A tryptophan sits midway along the binding site of this target, an Arc-like DNA binding domain-containing protein from Chloroflexota. To one side lies a helical hydrophobic patch edged with arginines, and to the other a tail rich in glutamate and proline.

Target sequence: MSVQVTLTLPDKLRERAQRWANLTHRELPEALTDMLEIVLTPAHTAPNLDKPISAMLDHEVLALSRLQMPHEQGQQMGELLVKQREGELEESERPELLALMQVYERLWIRQSEALAEAVRRGLREPLEP

Starting minibinder, 74 residues: NDDDDAVKVFEVLLKAFMKVIEAIGEGKGYAKAKKILKDVKEYIESLDVSEEERERGKEFVDRLLKIVELMKPQ

A model of the two together, with the target as the first chain:
């Protein structure tokens, strides 16, 4: 089932979306739909996915259990946390810090769930007492 | 403000999670992972943050505790 939605775009957003559409050889509505799928599906919160862990193959569960924040994002998080602690975080940096915090928290849950599923499947040993 | 409180809670959770993952990765044990998480939950109770952020932090720890329970020894 599909739904039609009408949007009024601020000029700056329209210009950025149009540049994206041009670069990808798409019409603006198609480019916007692609962007929304990227933002509104698991890719928006890191590669840690809407896919139920129970539906993953064994090697996918093990890979997710070892998932780490990409190096660049991890360094960025650390720098922003230092700035926050020292009172040097700019207002323009605050949304980024908050978004990265949400990504980290979600990644931790997904990684932990994958570890538990690996134990359930017998792919790794239970924790020692 | 609420954003500052969110960062305070996040840093506590970050340190806790790193210790839990290290313990799990080294095969240390179920009791140690639970103790870390329970101690963190008590520490969050004592933080000078808004009630909303304190409850959010405790809920996150509770989710991790439930997950660790699924990994307990047979």
């Amino acid at each position: 089932m599909s739904v039609q939605v009408t949007l009024t775009l601020p000029d700056k957003l329209r210009e950025r979306a149009q540049r994206w559409a041009n670069l990808t050889h798409r019409e603006l509505p198609e480019a916007l739909t692609d962007m929304l799928e990227i933002v509104l599906t698991p890719a928006h919160t890191a590669p840690n996915l809407d896919k139920p862990i129970s539906a993953m193959l064994d090697h996918e569960v093990l890979a997710l259990s070892r998932l780490q924040m990409p190096h660049e994002q991890g360094q960025q998080m650390g720098e922003l946390l230092v700035k926050q602690r020292e009172g040097e975080l700019e207002e323009s940096e605050r949304p980024e810090l908050l978004a990265l915090m949400q990504v980290y928290e979600r990644l931790w849950i997904r990684q932990s769930e994958a570890l538990a599923e690996a134990v359930r499947r017998g792919l790794r040993e239970p924790l020692e007492p | 403000n609420d954003d500052d409180d969110a960062v305070k809670v996040f840093e506590v959770l970050l340190k806790a999670f790193m210790k839990v993952i290290e313990a799990i990765g080294e095969g240390k044990g179920y009791a140690k992972a639970k103790k870390i998480l329970k101690d963190v939950k008590e520490y969050i109770e004592s933080l000078d943050v808004s009630e909303e952020e304190r409850e959010r932090g405790k809920e996150f720890v509770d989710r991790l505790l439930k997950i660790v329970e699924l990994m307990k020894p047979q």

Every structure described here, like every gain, loss or tie, was a computational estimate rather than a measurement.

The binder's first helix laid Val7 and Phe10 on the hydrophobic patch, and Leu14 and Phe17 against that tryptophan, target Trp108. Its third helix followed the target from Glu105 to Val119, while its Tyr30 and Met71 made backbone hydrogen bonds to the tail. Each round altered the current lead, meaning the best design so far.

Round 1 set p.Phe10Ile/p.Leu14Asn/p.Gly27His against the starting design, with a large predicted advantage to the start. Binder Phe10 had touched six target residues, Leu14 had rested on target Trp108, and loop residue Gly27 had only grazed the tail. The variant could not be placed reliably, so lost hydrophobic packing is only a plausible explanation.

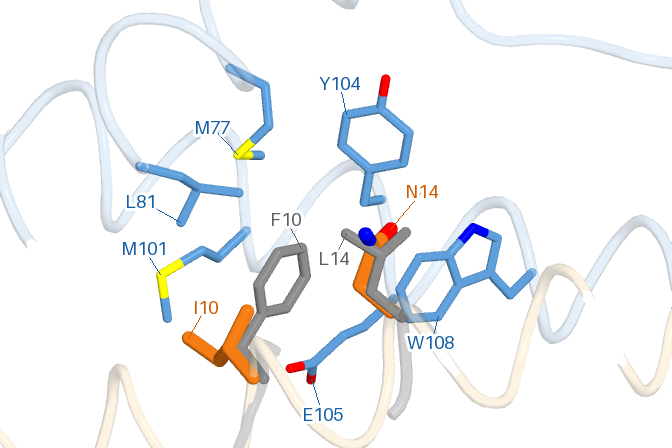
Substitutions p.Phe10Ile/p.Leu14Asn overlaid on the earlier pose, with old side chains gray, new ones orange, and target residues, including Met101 and Trp108, blue. In every panel, a dashed line is a polar contact in that particular model; the text goes by what most predictions agree on, which may be fewer bonds.

In round 2, swapping in p.Glu11Phe was predicted to weaken binding. This first-helix position still touched target Leu81 but lost its salt bridge to Arg85, suggesting that charge was worth more here than hydrophobic bulk.

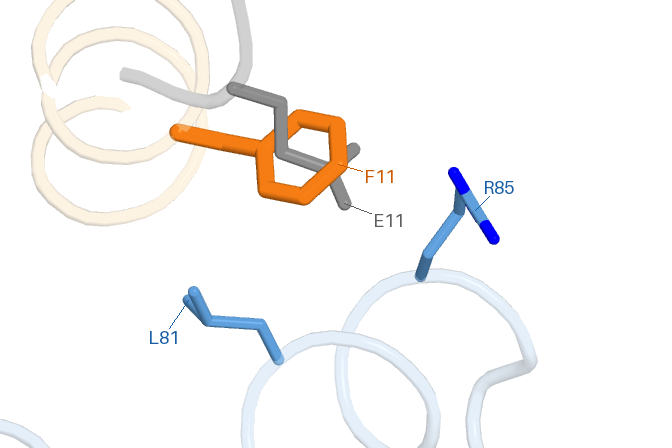
Substitution p.Glu11Phe beside target Leu81 and Arg85.

Predicted binding of the round 3 variant, p.Phe10Leu, was severely impaired. Phenylalanine had reached target Met77, Leu81, Met101, Tyr104, Glu105 and Trp108, whereas leucine kept only Met101. Hydrophobicity alone was apparently insufficient without the broad ring to span the patch.

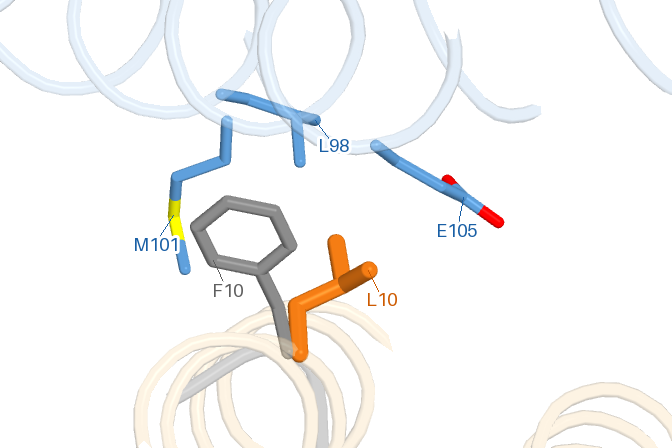
Substitution p.Phe10Leu near target Met101, with the old binder overlaid on the new pose.

Round 4 compared p.Glu11Asp/p.Phe17Asn/p.Tyr30His with the current lead, for a predicted tie. Binder Asp11 kept the bridge to target Arg85, Asn17 hydrogen-bonded to target Tyr104 and Trp108, and His30 kept the backbone bond to the tail. The new polar contacts may have offset the packing on Trp108 lost by binder Phe10 and Leu14. Tied variants were not carried forward.

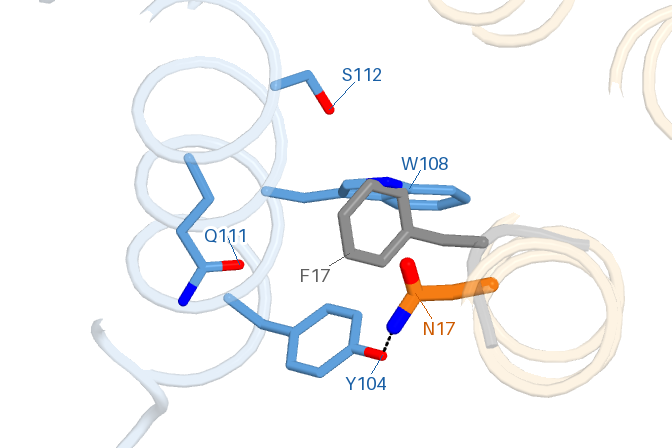
Substitution p.Phe17Asn beside target Tyr104 and Trp108.

Introducing p.Arg56Ala in round 5 left a weaker predicted binder. The third-helix arginine had formed a salt bridge with target Glu105, which the short, uncharged alanine could not replace.

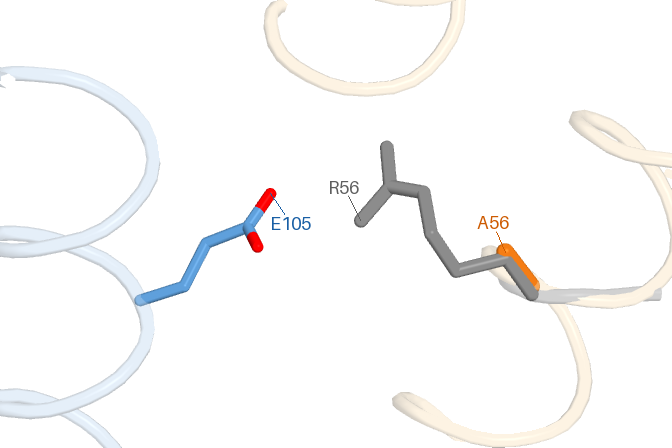
Substitution p.Arg56Ala opposite target Glu105.

In round 6, modelled binding of p.Ile21Val/p.Ile67Phe/p.Leu70Asn was impaired. Binder Phe67 added a contact with target Ala116, but Asn70 only brushed that residue, Val21 made no lasting contact, and Leu64 left target Ile109. Either the bulky ring or the loss of aliphatic surface could have been responsible.

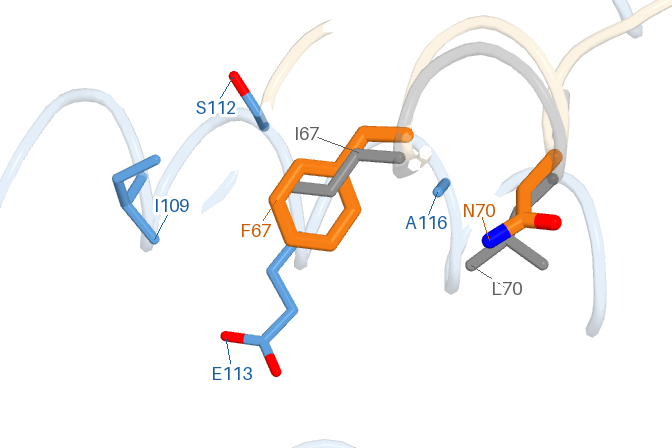
Substitutions p.Ile67Phe/p.Leu70Asn along target Ile109, Ser112 and Ala116.

Round 7 matched p.Arg56Pro against the current lead, and the prediction favored the lead. The bridge to target Glu105 vanished again. Proline can also distort a helix, but the lost charge pair would explain both this result and alanine's.

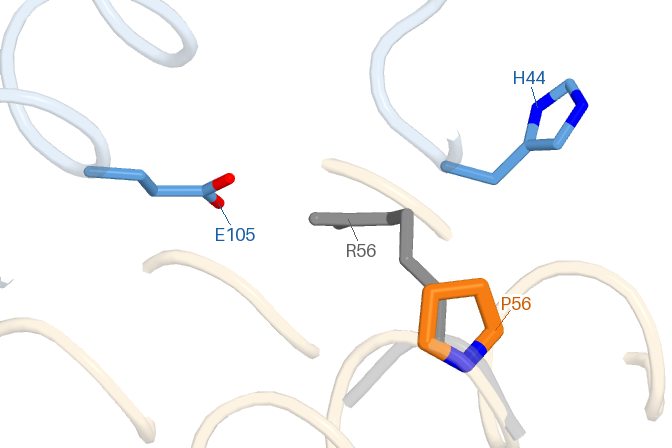
Substitution p.Arg56Pro with target His44 and Glu105.

In round 8, swapping in p.Pro73Arg gave a stronger predicted binder, which became the current lead. In the binder's terminal loop, proline had rested on target Leu127 and Pro129. Arginine formed salt bridges with target Glu125 and Glu128, lay against Pro126, and made a backbone hydrogen bond with Leu127. Both its charge and its backbone NH, which proline lacks, could have helped.

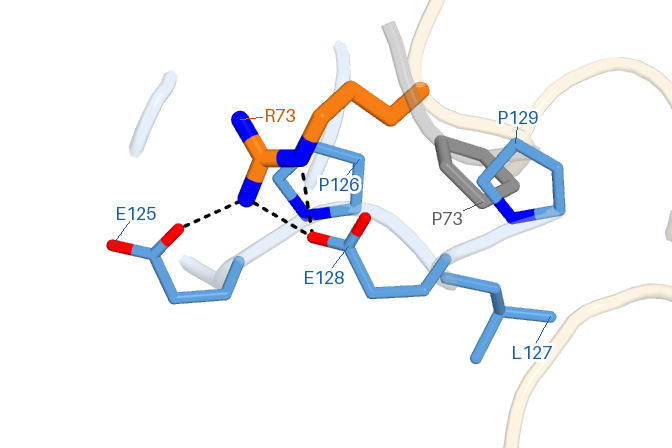
Substitution p.Pro73Arg along target Glu125 to Pro129.

Predicted binding of p.Asp3Met/p.Phe60His/p.Arg73Leu, in round 9, was essentially unchanged. Binder Leu73 gave up the salt bridges but kept the backbone bond, His60 lost target Trp108, and Met3 gained target Leu23, Gln84 and Leu97. Either new packing compensated, or the backbone bond mattered more than the charge.

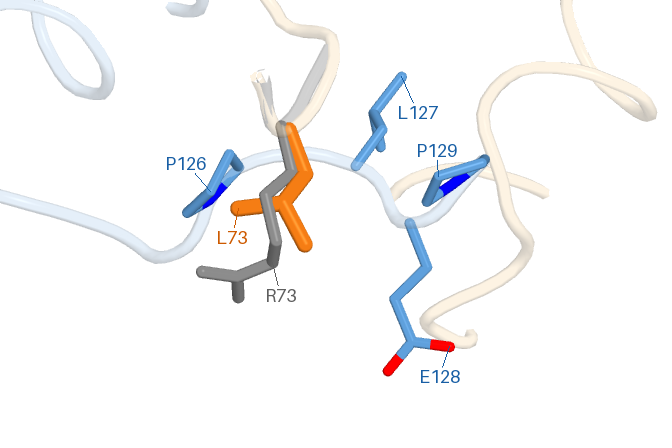
Substitution p.Arg73Leu near target Pro126 to Pro129, with the old binder overlaid on the new pose.

Round 10 set p.Tyr30His against the current lead, and the computed result was a tie. Both rings, on the second helix, lay against target Leu127 and Pro129, and the hydrogen bond to target Glu128 survived, as suits a bond between backbones.

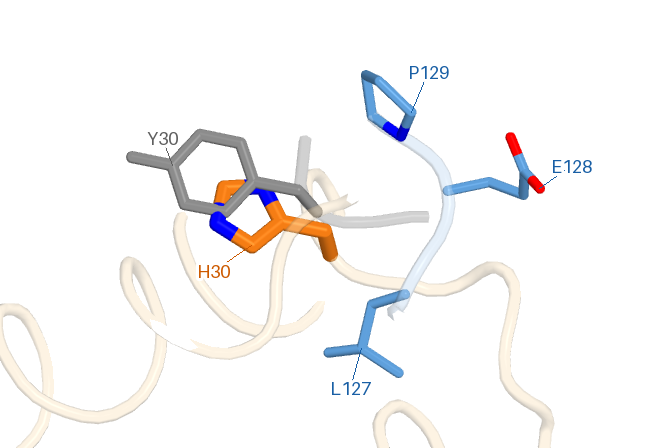
Substitution p.Tyr30His beside target Leu127, Glu128 and Pro129.

Introducing p.Phe17Tyr in round 11 strengthened predicted binding, and the substitution was kept. The ring stayed on target Trp108, while the added hydroxyl allowed hydrogen bonds to that residue's backbone and to target Gln111 and Ser112. The gain probably came from adding polar contacts without surrendering aromatic packing.

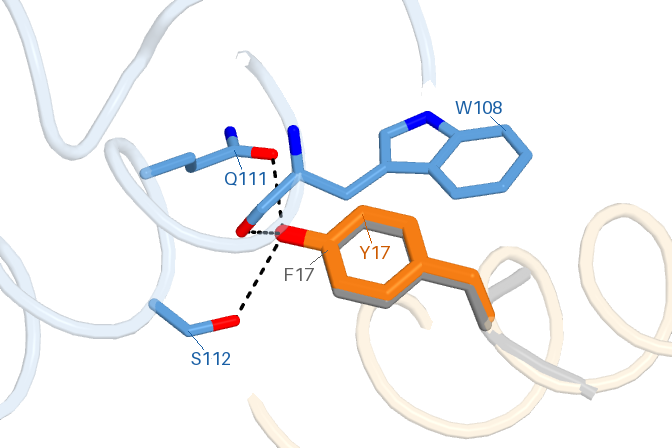
Substitution p.Phe17Tyr among target Trp108, Gln111 and Ser112.

In round 12, modelled binding of p.Ile67Val was about the same. The shorter third-helix side chain kept target Ser112 but lost Ile109 and Glu113. Binder Leu70 and Met71 picked up target Ala116 and Arg124, respectively, perhaps making up the difference.

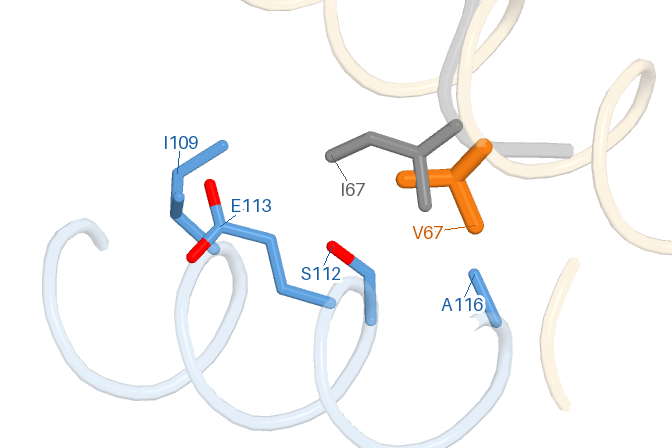
Substitution p.Ile67Val facing target Ile109, Ser112 and Glu113.

Round 13 weighed p.Ile21Met against the current lead, with no predicted advantage to either. From the first helix, methionine settled against target Leu115, which isoleucine had only skimmed, while binder Ile67 lost target Ile109. These changes may have cancelled.

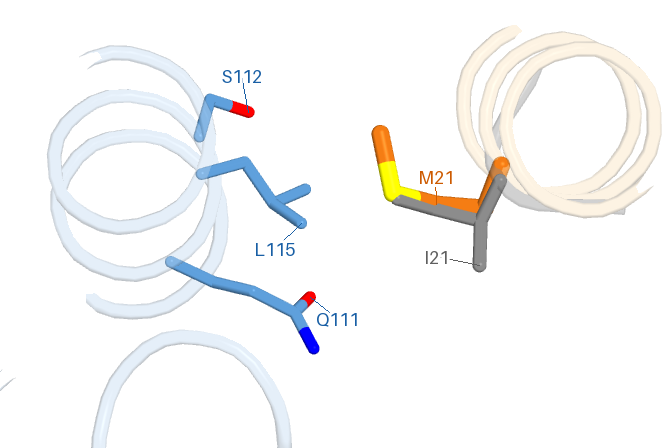
Substitution p.Ile21Met near target Gln111 and Leu115.

Swapping in p.Glu59Lys in round 14 left an equally good predicted binder. Neither side chain at this third-helix position engaged the target consistently, which probably explains why reversing the charge mattered so little.

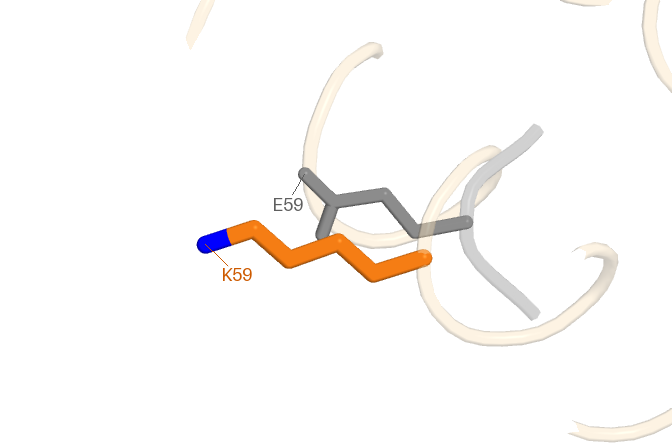
Substitution p.Glu59Lys, with no target residue close enough to draw.

Computed binding of the round 15 variant, p.Ile67Ser, was about unchanged. Serine lost target Ile109 and Glu113 but hydrogen-bonded to Ser112, while binder Tyr17 lost its own bond to that residue. Together with the valine result, this suggested that position 67 did not need a large hydrophobic group.

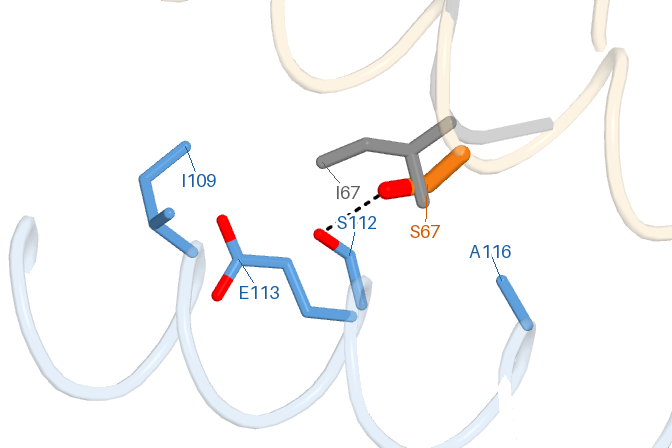
Substitution p.Ile67Ser facing target Ile109, Ser112 and Glu113.

Round 16 compared p.Tyr17Leu/p.Ala31Glu/p.Arg56Asn with the current lead, and the prediction heavily favored the lead. Binder Leu17 still touched target Trp108 but made none of tyrosine's hydrogen bonds, and Asn56 lost the bridge to target Glu105. Binder Glu31 met target Pro129, bringing negative charge near an acidic tail. Earlier rounds made the first two losses likely contributors, though their shares could not be separated.

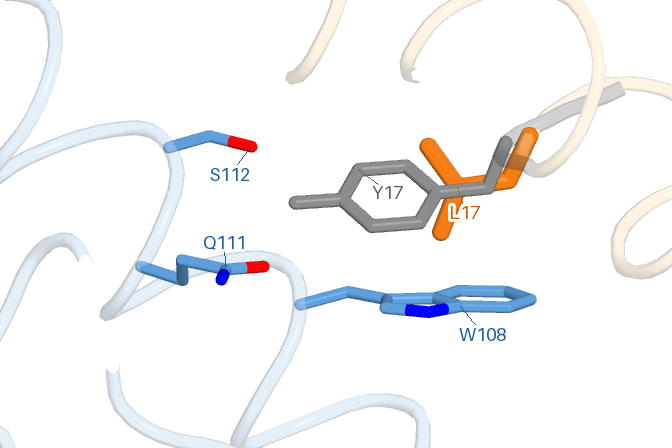
Substitution p.Tyr17Leu among target Trp108, Gln111 and Ser112.

In round 17, introducing p.Asp3Thr/p.Lys72Glu/p.Arg73Pro left a much weaker predicted binder. Binder Pro73 touched only target Pro126, forfeiting the salt bridges and backbone bond gained in round 8. Binder Thr3 traded a salt bridge with target Arg94 for a hydrogen bond and packing, and Glu72 made no stable contact, possibly repelled by the tail.

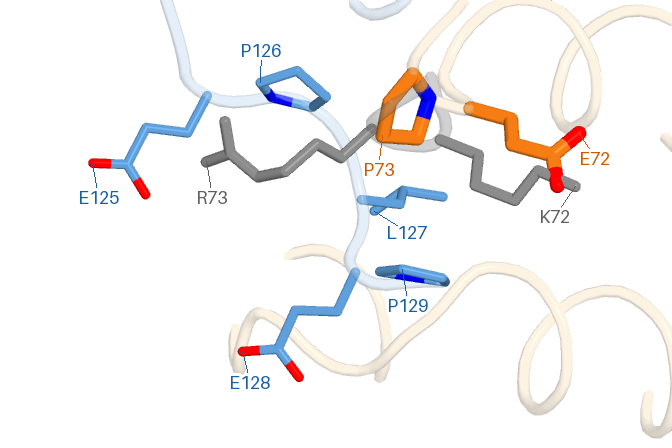
Substitutions p.Lys72Glu/p.Arg73Pro along target Glu125 to Pro129.

Predicted binding of p.Val7Ile/p.Lys38Glu/p.Lys66Glu, in round 18, was improved, and all three substitutions were carried forward. Binder Ile7 kept target Gln84 and Met101 and also reached Leu97, while Leu14 and Tyr17 gained target Tyr104. Fuller packing is an attractive explanation, but the two glutamates, although away from the interface, could have acted through overall charge or helix stability.

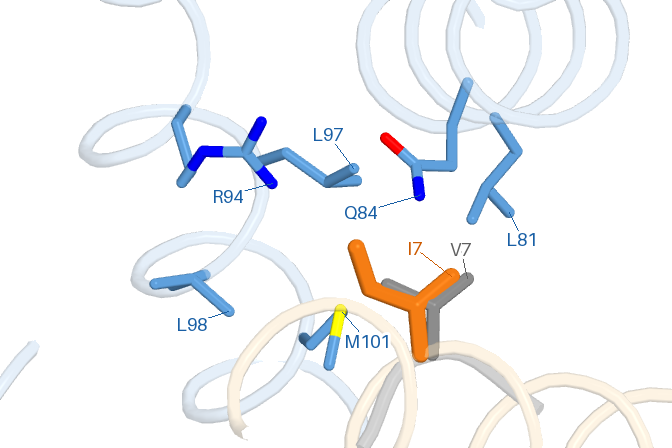
Substitution p.Val7Ile among target Gln84, Leu97 and Met101.

Round 19 set p.Phe10Leu/p.Phe60Val/p.Arg73Tyr against the current lead, with a large predicted advantage to the lead. Binder Leu10 lost target Met77, Leu81 and Tyr104, Val60 scarcely reached the target, and Tyr73 kept the backbone bond without the salt bridges. Since p.Phe10Leu had been very costly alone, the effects of the other two remained uncertain.

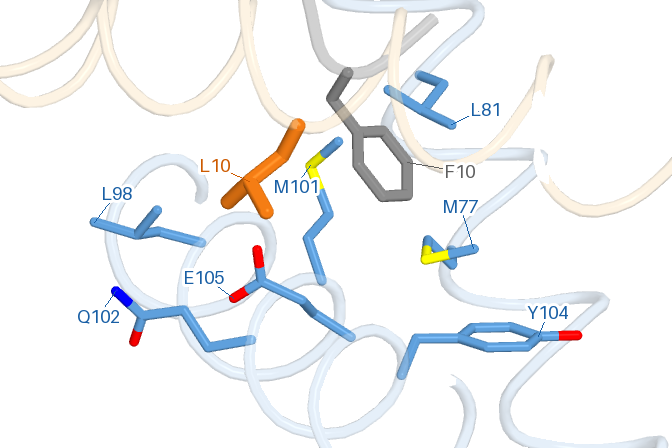
Substitution p.Phe10Leu among target Met77, Leu81, Met101 and Tyr104.

The best design came from round 18 and carried p.Val7Ile/p.Phe17Tyr/p.Lys38Glu/p.Lys66Glu/p.Pro73Arg. It was predicted to bind far better than the start, with a confidently modelled interface.

Final sequence: NDDDDAIKVFEVLLKAYMKVIEAIGEGKGYAKAKKILEDVKEYIESLDVSEEERERGKEFVDRLLEIVELMKRQ

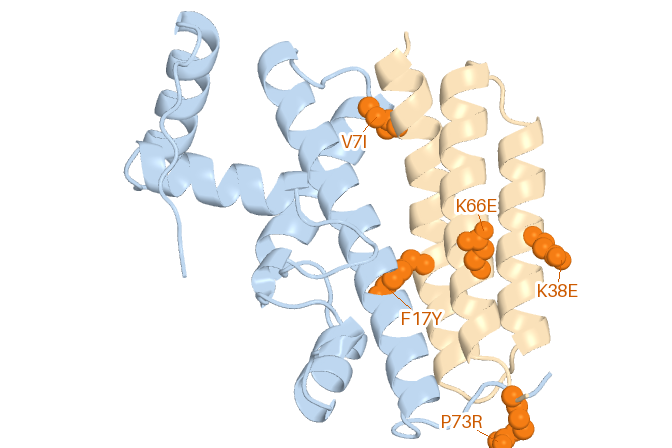
The final complex, with the target pale blue, the binder pale orange and the substituted side chains as orange spheres.

Overall, the predictions favored a binder with phenylalanine at position 10, spanning the patch around target Met101, and tyrosine at 17, combining packing on target Trp108 with a hydrogen bond to Gln111. They favored an acid at 11 facing target Arg85, and arginine at 56, although its bridge to target Glu105 was not evident in the final model. Arginine at 73 suited the target's tail, offering both backbone pairing and complementary charge, while isoleucine at 7 was supported only in combination. Binder positions 21, 30, 59 and 67 tolerated the single substitutions tried. The changes to avoid, by these predictions, were shrinking the ring at 10, removing the charge at 11 or 56, and placing proline at 73.